# Designing an antibody Fv against TusB

The target is sulfurtransferase complex subunit TusB from Thalassotalea.

Target sequence: MLHIIRQSPFQQDISHELACLLTSHDEVVLIDDGVYFCQCLHLQLLLDKSKTVYLVQEHAQARGISAAKGTLGITFDELSTLILEANKTLTWQT

Starting Fv, with heavy (HC) and light (LC) chains each numbered sequentially: VH: EVQLQQSGTVLARPGASVKMSCEASGYTFTSFYMHWVKQRPGQGLEWIGAIDTRKGFTSYIQKFKGKAKLTAVTSTTSVYMELSSLTNEDSAVYYCTLDGDGSEEGYWGQGTLVTVSA VL: EIVLTQSPVTLSVTPGDSVSLSCRASRDINNALHWFQQTSHESPRLLIKYASQLVSGIPSRFSGSGSGTDFTLSINSVETEDFGMYFCQQGLDAQWTFGGGTKLEIK

Co-folded model of the target and the binder:
Amino acid sequence: MLHIIRQSPFQQDISHELACLLTSHDEVVLIDDGVYFCQCLHLQLLLDKSKTVYLVQEHAQARGISAAKGTLGITFDELSTLILEANKTLTWQT
Amino acid sequence: EVQLQQSGTVLARPGASVKMSCEASGYTFTSFYMHWVKQRPGQGLEWIGAIDTRKGFTSYIQKFKGKAKLTAVTSTTSVYMELSSLTNEDSAVYYCTLDGDGSEEGYWGQGTLVTVSA
Amino acid sequence: EIVLTQSPVTLSVTPGDSVSLSCRASRDINNALHWFQQTSHESPRLLIKYASQLVSGIPSRFSGSGSGTDFTLSINSVETEDFGMYFCQQGLDAQWTFGGGTKLEIK
């Protein structure tokens, strides 16, 4: 399953709920305000469960955020590929 | 016991391209990020970028965008780096390394020496 | 960009001496600082991760300390195999940065 995280952990912290659902086969992508997970200690809860955590590089750059260790910054084309290849997606947004 | 085996020394001319390989072996090659690092003679270490070995997604530092191209072949657990439009500034040792994900030993390849000369 | 400044550039010692190497970050990186050793013509070897965690198989004469912006690698009773280059690396960001290195050489 691909988890698409659009909301900031500082606005509503979903990290505990998400960590309970994640398996080692799940993927995570941080987009929009979800890139603020790179400044949150709770990102480690996600990294402990999923070894595949991406972020959209342009969204991080627009917010002045550096990608955190354990994540990989991807392009919009790569995001599109990730979504199209996913069997199931779950979007986390307010 | 993860091992990273890199391809051999390359001698190249300015303007050419070179493609080097890094092959991972061992039971723990489920790590998805392979990093590449440049070291010029007598100088420090410079990060080039990383690749997700399962999806082939890449991230580069700005300096190496358009210079370096990382690709992965999932069937052989191999990653390749191509350097294009070579100049003398590209003469260096290039290392592949895995992100230390919890098995933690910071596995590094032995390095590939690239020498660019007219 | 996080800049790491290592000092001294060169440190000349006799085997048996105890030494400390400094790494200073341009901004707060919490404990996300790793130390590498590189002996002549070899790839870097990870010694210390997260400022103070000794990597398995590394001799206990190596230790690390610090947090925030100031970090120290200590070697208690330097042995002949310890001479070489030492680099710090910040592990806060997905884009790695390295310090310029400290050369530990025999006096």

All structures and outcomes here are computed predictions, untested by experiment.

## CDR-L3 and CDR-H1

LC Trp96, in CDR-L3, makes no lasting contact with the target. What does LC Trp96Glu do?

Result: The mutant is expected to be a stronger binder and becomes the working design. Glu96 forms a salt bridge with target Lys69, probably helping HC Asp99 to balance that lysine's charge.

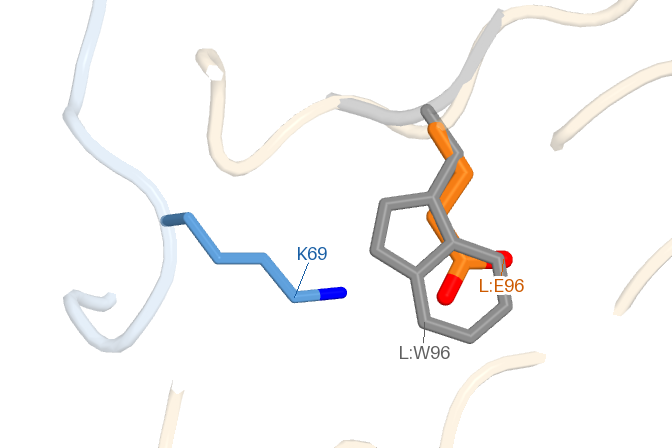
LC Trp96Glu beside target Lys69, with the old side chain gray, the new one orange and target residues blue. Only one of the repeated predictions is pictured each time, with dashes for its possible hydrogen bonds; a bond that most other predictions lack is treated as absent in the text.

LC Ala94 rests against target Ala67, and their backbones share a hydrogen bond. How does LC Ala94Tyr fare?

Result: It is expected to be a much weaker binder, with no reliable docking arrangement, and Ala94 stays. Backbones this close probably leave little room for a ring.

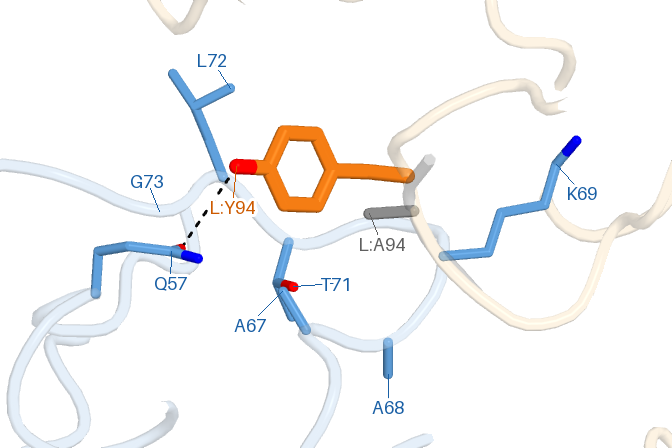
LC Ala94Tyr with target Ala67, Ala68, Lys69 and Leu72.

HC Phe32, in CDR-H1, has no consistent target contact. What follows from HC Phe32Tyr?

Result: Predicted binding is essentially unchanged, and Phe32 is kept. The tyrosine likewise stays clear of the target, so its hydroxyl apparently has nothing to add.

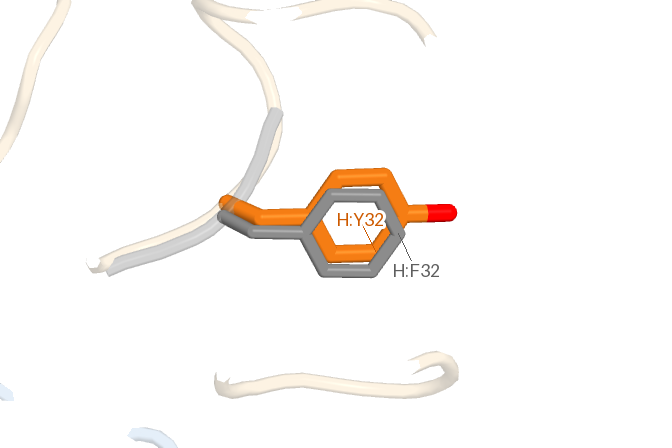
HC Phe32Tyr, with no target residue near enough to be drawn.

## CDR-H2 and the target's strands

In CDR-H2, HC Asp52 lies against target Tyr54 and hydrogen-bonds to it. HC Arg54 rests on target Glu27 in a salt bridge and hydrogen-bonds to target Thr52. What about HC Asp52Val with HC Arg54His?

Result: This pair is expected to be a weaker binder and is dropped. Val52 touches target Leu72 instead, His54 only grazes target Glu27 and Tyr54, and the HC Thr58 backbone loses its hydrogen bond to target Glu78. The missing polar contacts may explain the decline, though neither substitution can be blamed alone.

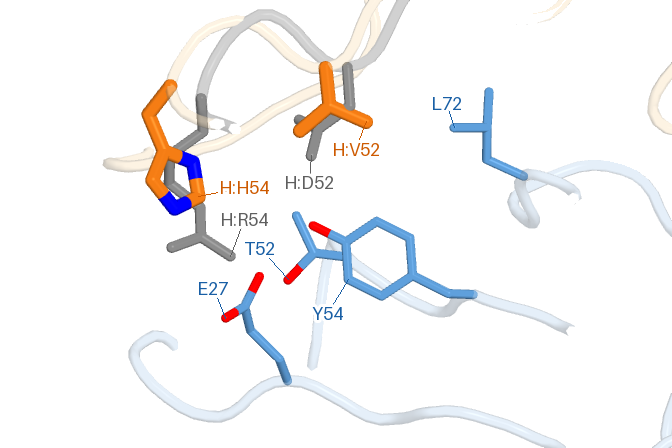
HC Asp52Val and HC Arg54His with target Glu27, Thr52, Tyr54 and Leu72.

HC Tyr33, in CDR-H1, hydrogen-bonds to the backbone of target Val53 and leans on target Thr71 and Leu72. HC Phe57, in CDR-H2, covers target Tyr54, Ile74, Glu78, Thr81 and Leu82. What happens with HC Tyr33Leu plus HC Phe57Val?

Result: A much weaker binder is expected, and the model cannot place it with confidence. Shrinking these rings may leave too much surface uncovered, but their separate effects are unresolved. Both rings remain for now.

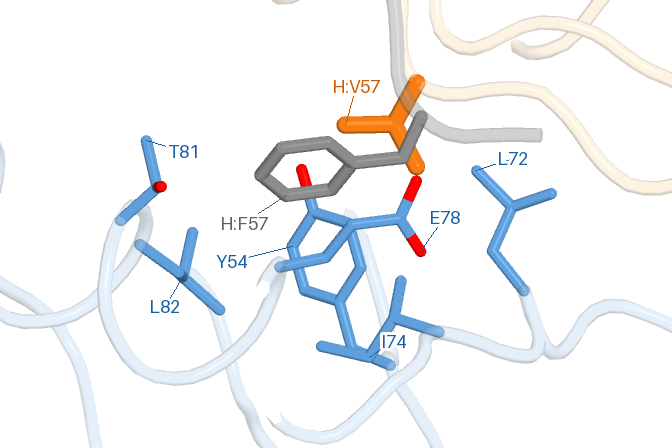
HC Phe57Val with target Tyr54, Ile74, Glu78, Thr81 and Leu82.

Also in CDR-H2, HC Lys55 makes a salt bridge with target Glu85, and HC Ser59 touches target Leu72. How does HC Lys55Pro with HC Ser59Met compare?

Result: With no dependable binding mode, it is expected to be a much weaker binder and is set aside. Proline removes the charge and restricts the backbone, while methionine adds bulk; either could be responsible.

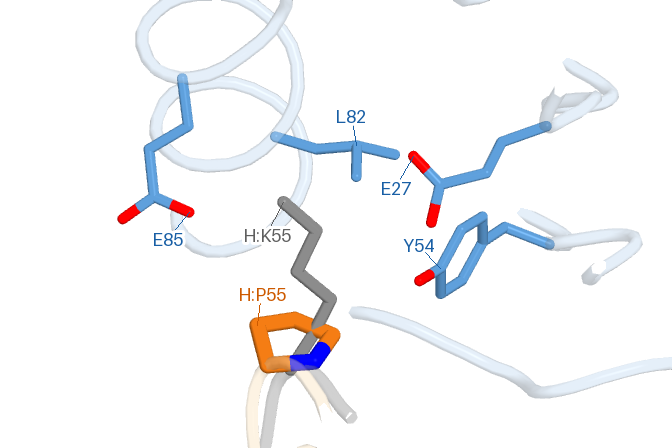
HC Lys55Pro with target Glu27, Tyr54, Leu82 and Glu85.

HC Arg54 still engages target Glu27 and Thr52. What does HC Arg54Lys change?

Result: The mutant is expected to bind about equally well, so Arg54 stays. Lysine keeps the salt bridge to target Glu27 but not the hydrogen bond to Thr52, suggesting that charge matters most here.

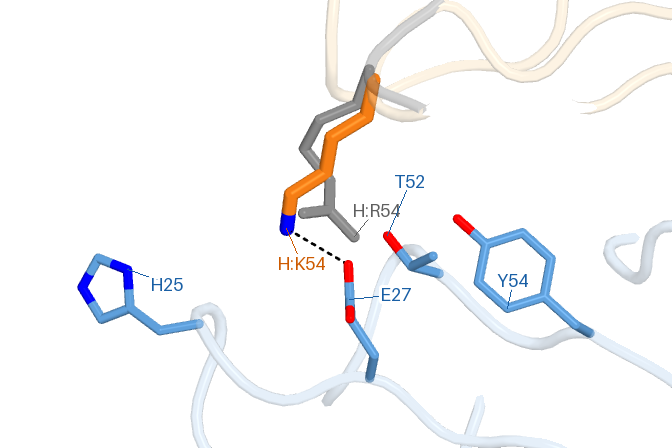
HC Arg54Lys with target His25, Glu27, Thr52 and Tyr54.

HC Ala50, in CDR-H2, just brushes target Leu72, which HC Ser59 also contacts. What comes of HC Ala50Tyr and HC Ser59Lys?

Result: The mutant is expected to be a much weaker binder, its placement is uncertain, and neither substitution is kept. One or both larger side chains may crowd the target's leucine.

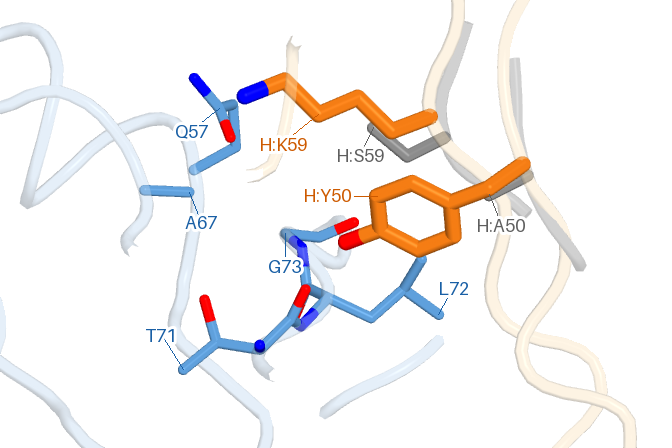
HC Ala50Tyr and HC Ser59Lys, overlaid on the working design's pose, with target Thr71, Leu72 and Gly73.

HC Asp52 contacts target Tyr54, and the neighbouring stretch of CDR-H2 hydrogen-bonds to target Glu78 through the HC Thr58 backbone. What is the effect of HC Asp52Met with HC Thr58Phe?

Result: Again a much weaker binder is expected, with no convincing complex, and the working design stands. Extra bulk at either position might disturb the loop's fit.

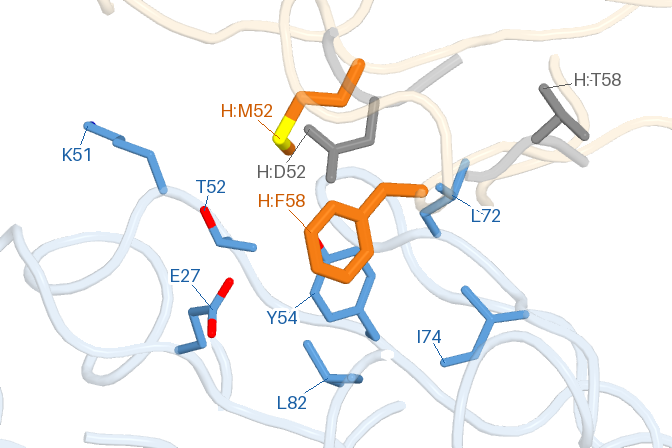
HC Asp52Met and HC Thr58Phe, overlaid on the working design's pose, with target Tyr54, Leu72 and Ile74.

## Across the binding site

HC Tyr33 meets target Val53, Thr71 and Leu72, while HC Lys55 pairs with target Glu85. Where do HC Tyr33Leu and HC Lys55His lead?

Result: This mutant is expected to be a stronger binder, and both substitutions enter the working design. Leu33 sits against target Thr52 and Leu72. His55 hydrogen-bonds to target Glu27 and Glu85 and lies against Glu27 and Leu82. Together these contacts seem to outweigh losing the tyrosine's hydrogen bond and the contacts of HC Thr58 and Ser59. Since Leu33 is tolerated here, suspicion for the earlier decline shifts toward HC Phe57Val.

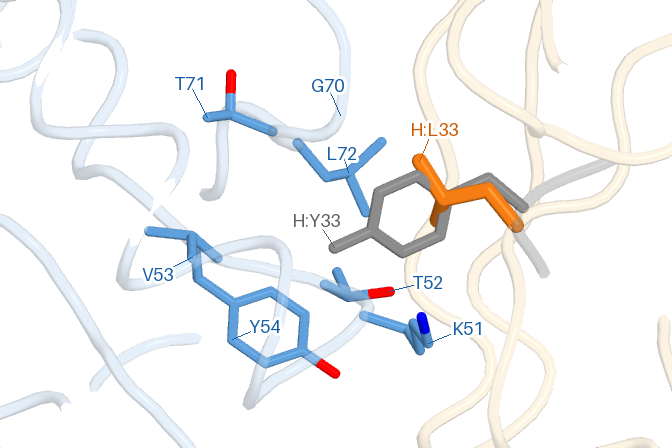
HC Tyr33Leu with target Thr52, Val53, Thr71 and Leu72.

HC His55 now links the two target glutamates, and HC Asp99, in CDR-H3, lies against target Lys69 in a salt bridge. What about HC His55Arg with HC Asp99Glu?

Result: Little change in binding is expected, and neither is adopted. Arg55 forms salt bridges with target Glu27 and Glu85 and touches Leu82, Glu99 keeps the Lys69 contacts, and HC Ser59 regains target Leu72. The new side chains appear to do much the same jobs as the old.

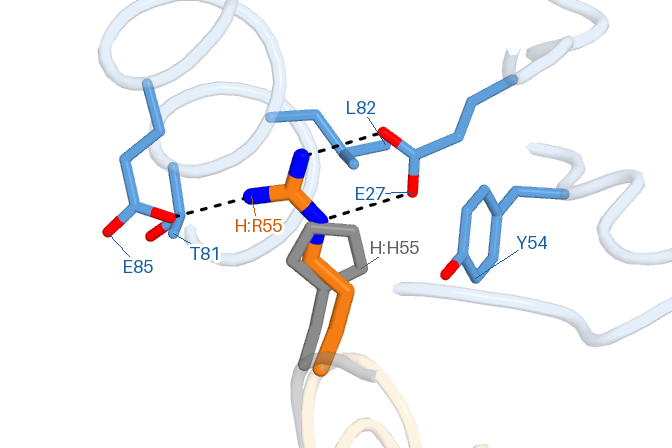
HC His55Arg with target Glu27, Leu82 and Glu85.

HC Asp52 still hydrogen-bonds to target Tyr54, while LC Asp93, in CDR-L3, only skims the target loop from Ser66 to Lys69. How do HC Asp52Ala and LC Asp93Leu fare together?

Result: A stronger binder is expected, and both are carried forward. Ala52 rests on target Tyr54 without the hydrogen bond, and Leu93 contacts target Ser66. HC His55 also reaches target Tyr54, HC Ser59 recovers Leu72, and the HC Ser31 backbone hydrogen-bonds to Thr52. Removing two carboxylates, which are costly to bury, may allow a closer fit, though the credit cannot be divided.

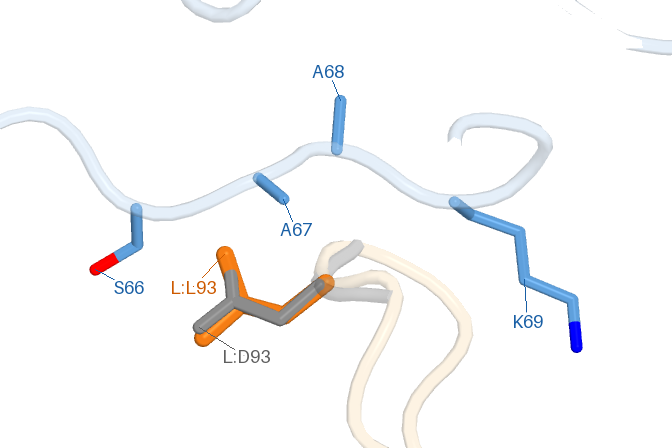
LC Asp93Leu with target Ser66, Ala67, Ala68 and Lys69.

## The patch between strand and helix

HC Phe57 spans target Tyr54 and Ile74 on the strands and Glu78, Thr81 and Leu82 on a helix. What does HC Phe57His do?

Result: It is expected to be a much weaker binder, so Phe57 stays. Histidine keeps target Tyr54, Ile74 and Glu78 but misses Thr81 and Leu82. HC Ser31 and Leu33 lose target Thr52, and HC Arg54 trades its Glu27 salt bridge for a hydrogen bond to the backbone of target Ser24. A smaller, polar ring probably suits this largely hydrophobic patch poorly.

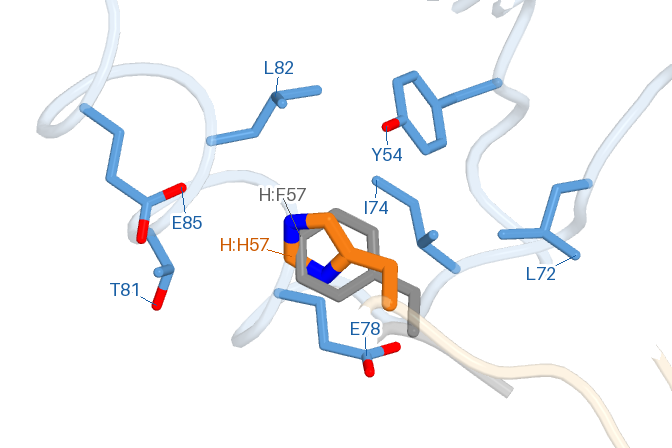
HC Phe57His with target Tyr54, Ile74, Glu78, Thr81 and Leu82.

While HC Phe57 covers that patch, HC Ser103 in CDR-H3 scarcely reaches target Lys69. What follows from HC Phe57Ile with HC Ser103Tyr?

Result: The mutant is expected to be a weaker binder and is not kept. Ile57 touches target Leu72, Ile74, Glu78 and Leu82, giving up Tyr54 and Thr81, and HC His55 also loses target Tyr54. Tyr103 finds no steady partner, so losing the phenyl ring is the likelier cause.

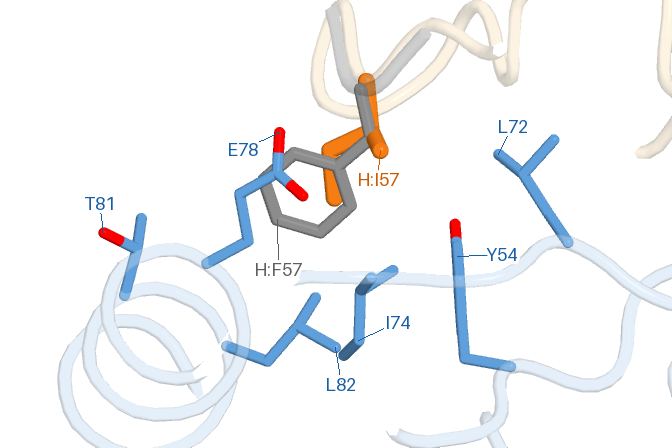
HC Phe57Ile with target Tyr54, Leu72, Ile74, Glu78 and Leu82.

LC Gly91, in CDR-L3, makes only glancing contact with target Lys69. How does LC Gly91Ser fare alongside HC Phe57Leu on the same strand-and-helix patch?

Result: Here too a weaker binder is expected, and the working design is unchanged. Ser91 settles against target Lys69, but Leu57 misses target Thr81 and Leu82, and HC His55 loses Tyr54. The serine's effect is not isolated, yet the pattern suggests that hydrophobicity alone cannot replace the ring's breadth.

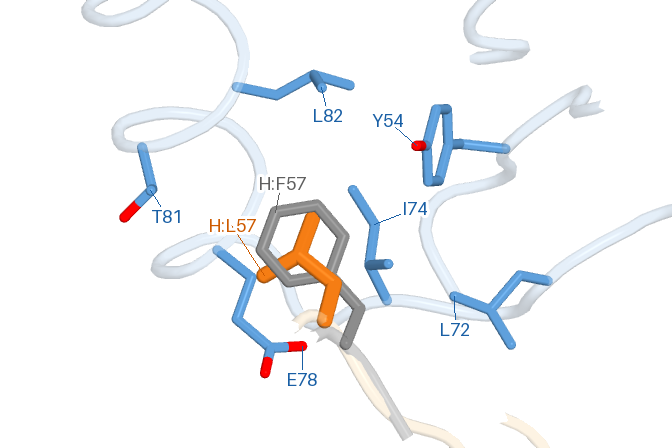
HC Phe57Leu with target Tyr54, Ile74, Glu78, Thr81 and Leu82.

## What TusB wants from a binder

The best design combines HC Tyr33Leu, Asp52Ala and Lys55His with LC Asp93Leu and Trp96Glu. It is expected to be a much stronger binder than the starting Fv, and its interface is modelled with confidence.

Final sequence: VH: EVQLQQSGTVLARPGASVKMSCEASGYTFTSFLMHWVKQRPGQGLEWIGAIATRHGFTSYIQKFKGKAKLTAVTSTTSVYMELSSLTNEDSAVYYCTLDGDGSEEGYWGQGTLVTVSA VL: EIVLTQSPVTLSVTPGDSVSLSCRASRDINNALHWFQQTSHESPRLLIKYASQLVSGIPSRFSGSGSGTDFTLSINSVETEDFGMYFCQQGLLAQETFGGGTKLEIK

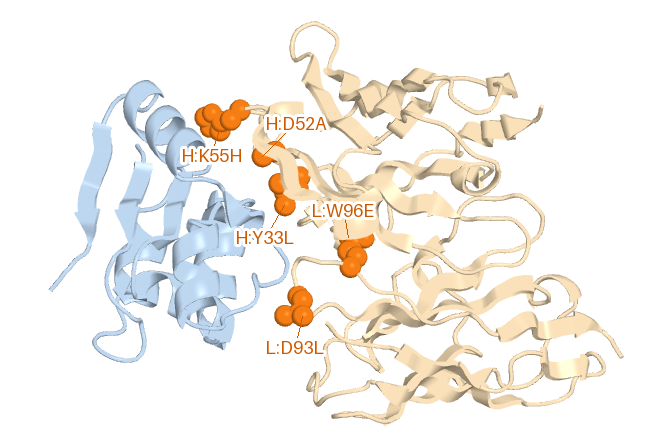
The final complex, with the target pale blue, the binder pale orange and side chains that differ from the start as orange spheres.

The predictions favor phenylalanine at HC 57, spanning the target's patch from Tyr54 to Leu82. Beside it, target Glu27 and Glu85 suit positive or hydrogen-bond-donating partners: arginine or lysine at HC 54, and histidine or arginine at HC 55. The target's lysines suit acidic partners, with LC Glu96 and HC Asp99 at Lys69, and HC Asp101 at Lys51.

Elsewhere, the favored design uses leucine at HC 33 and LC 93 and alanine at HC 52, although each arrived as half of a pair. LC Leu92 and Ala94 hold the target's Lys69 and Ala67 through backbone hydrogen bonds.

The predictions argue most directly against a bulky ring at LC 94 and a smaller, polar one at HC 57. Less certainly, because they come from paired substitutions, they also discourage aliphatic residues at HC 57, proline at HC 55, and large side chains at HC 50, 52, 58 and 59.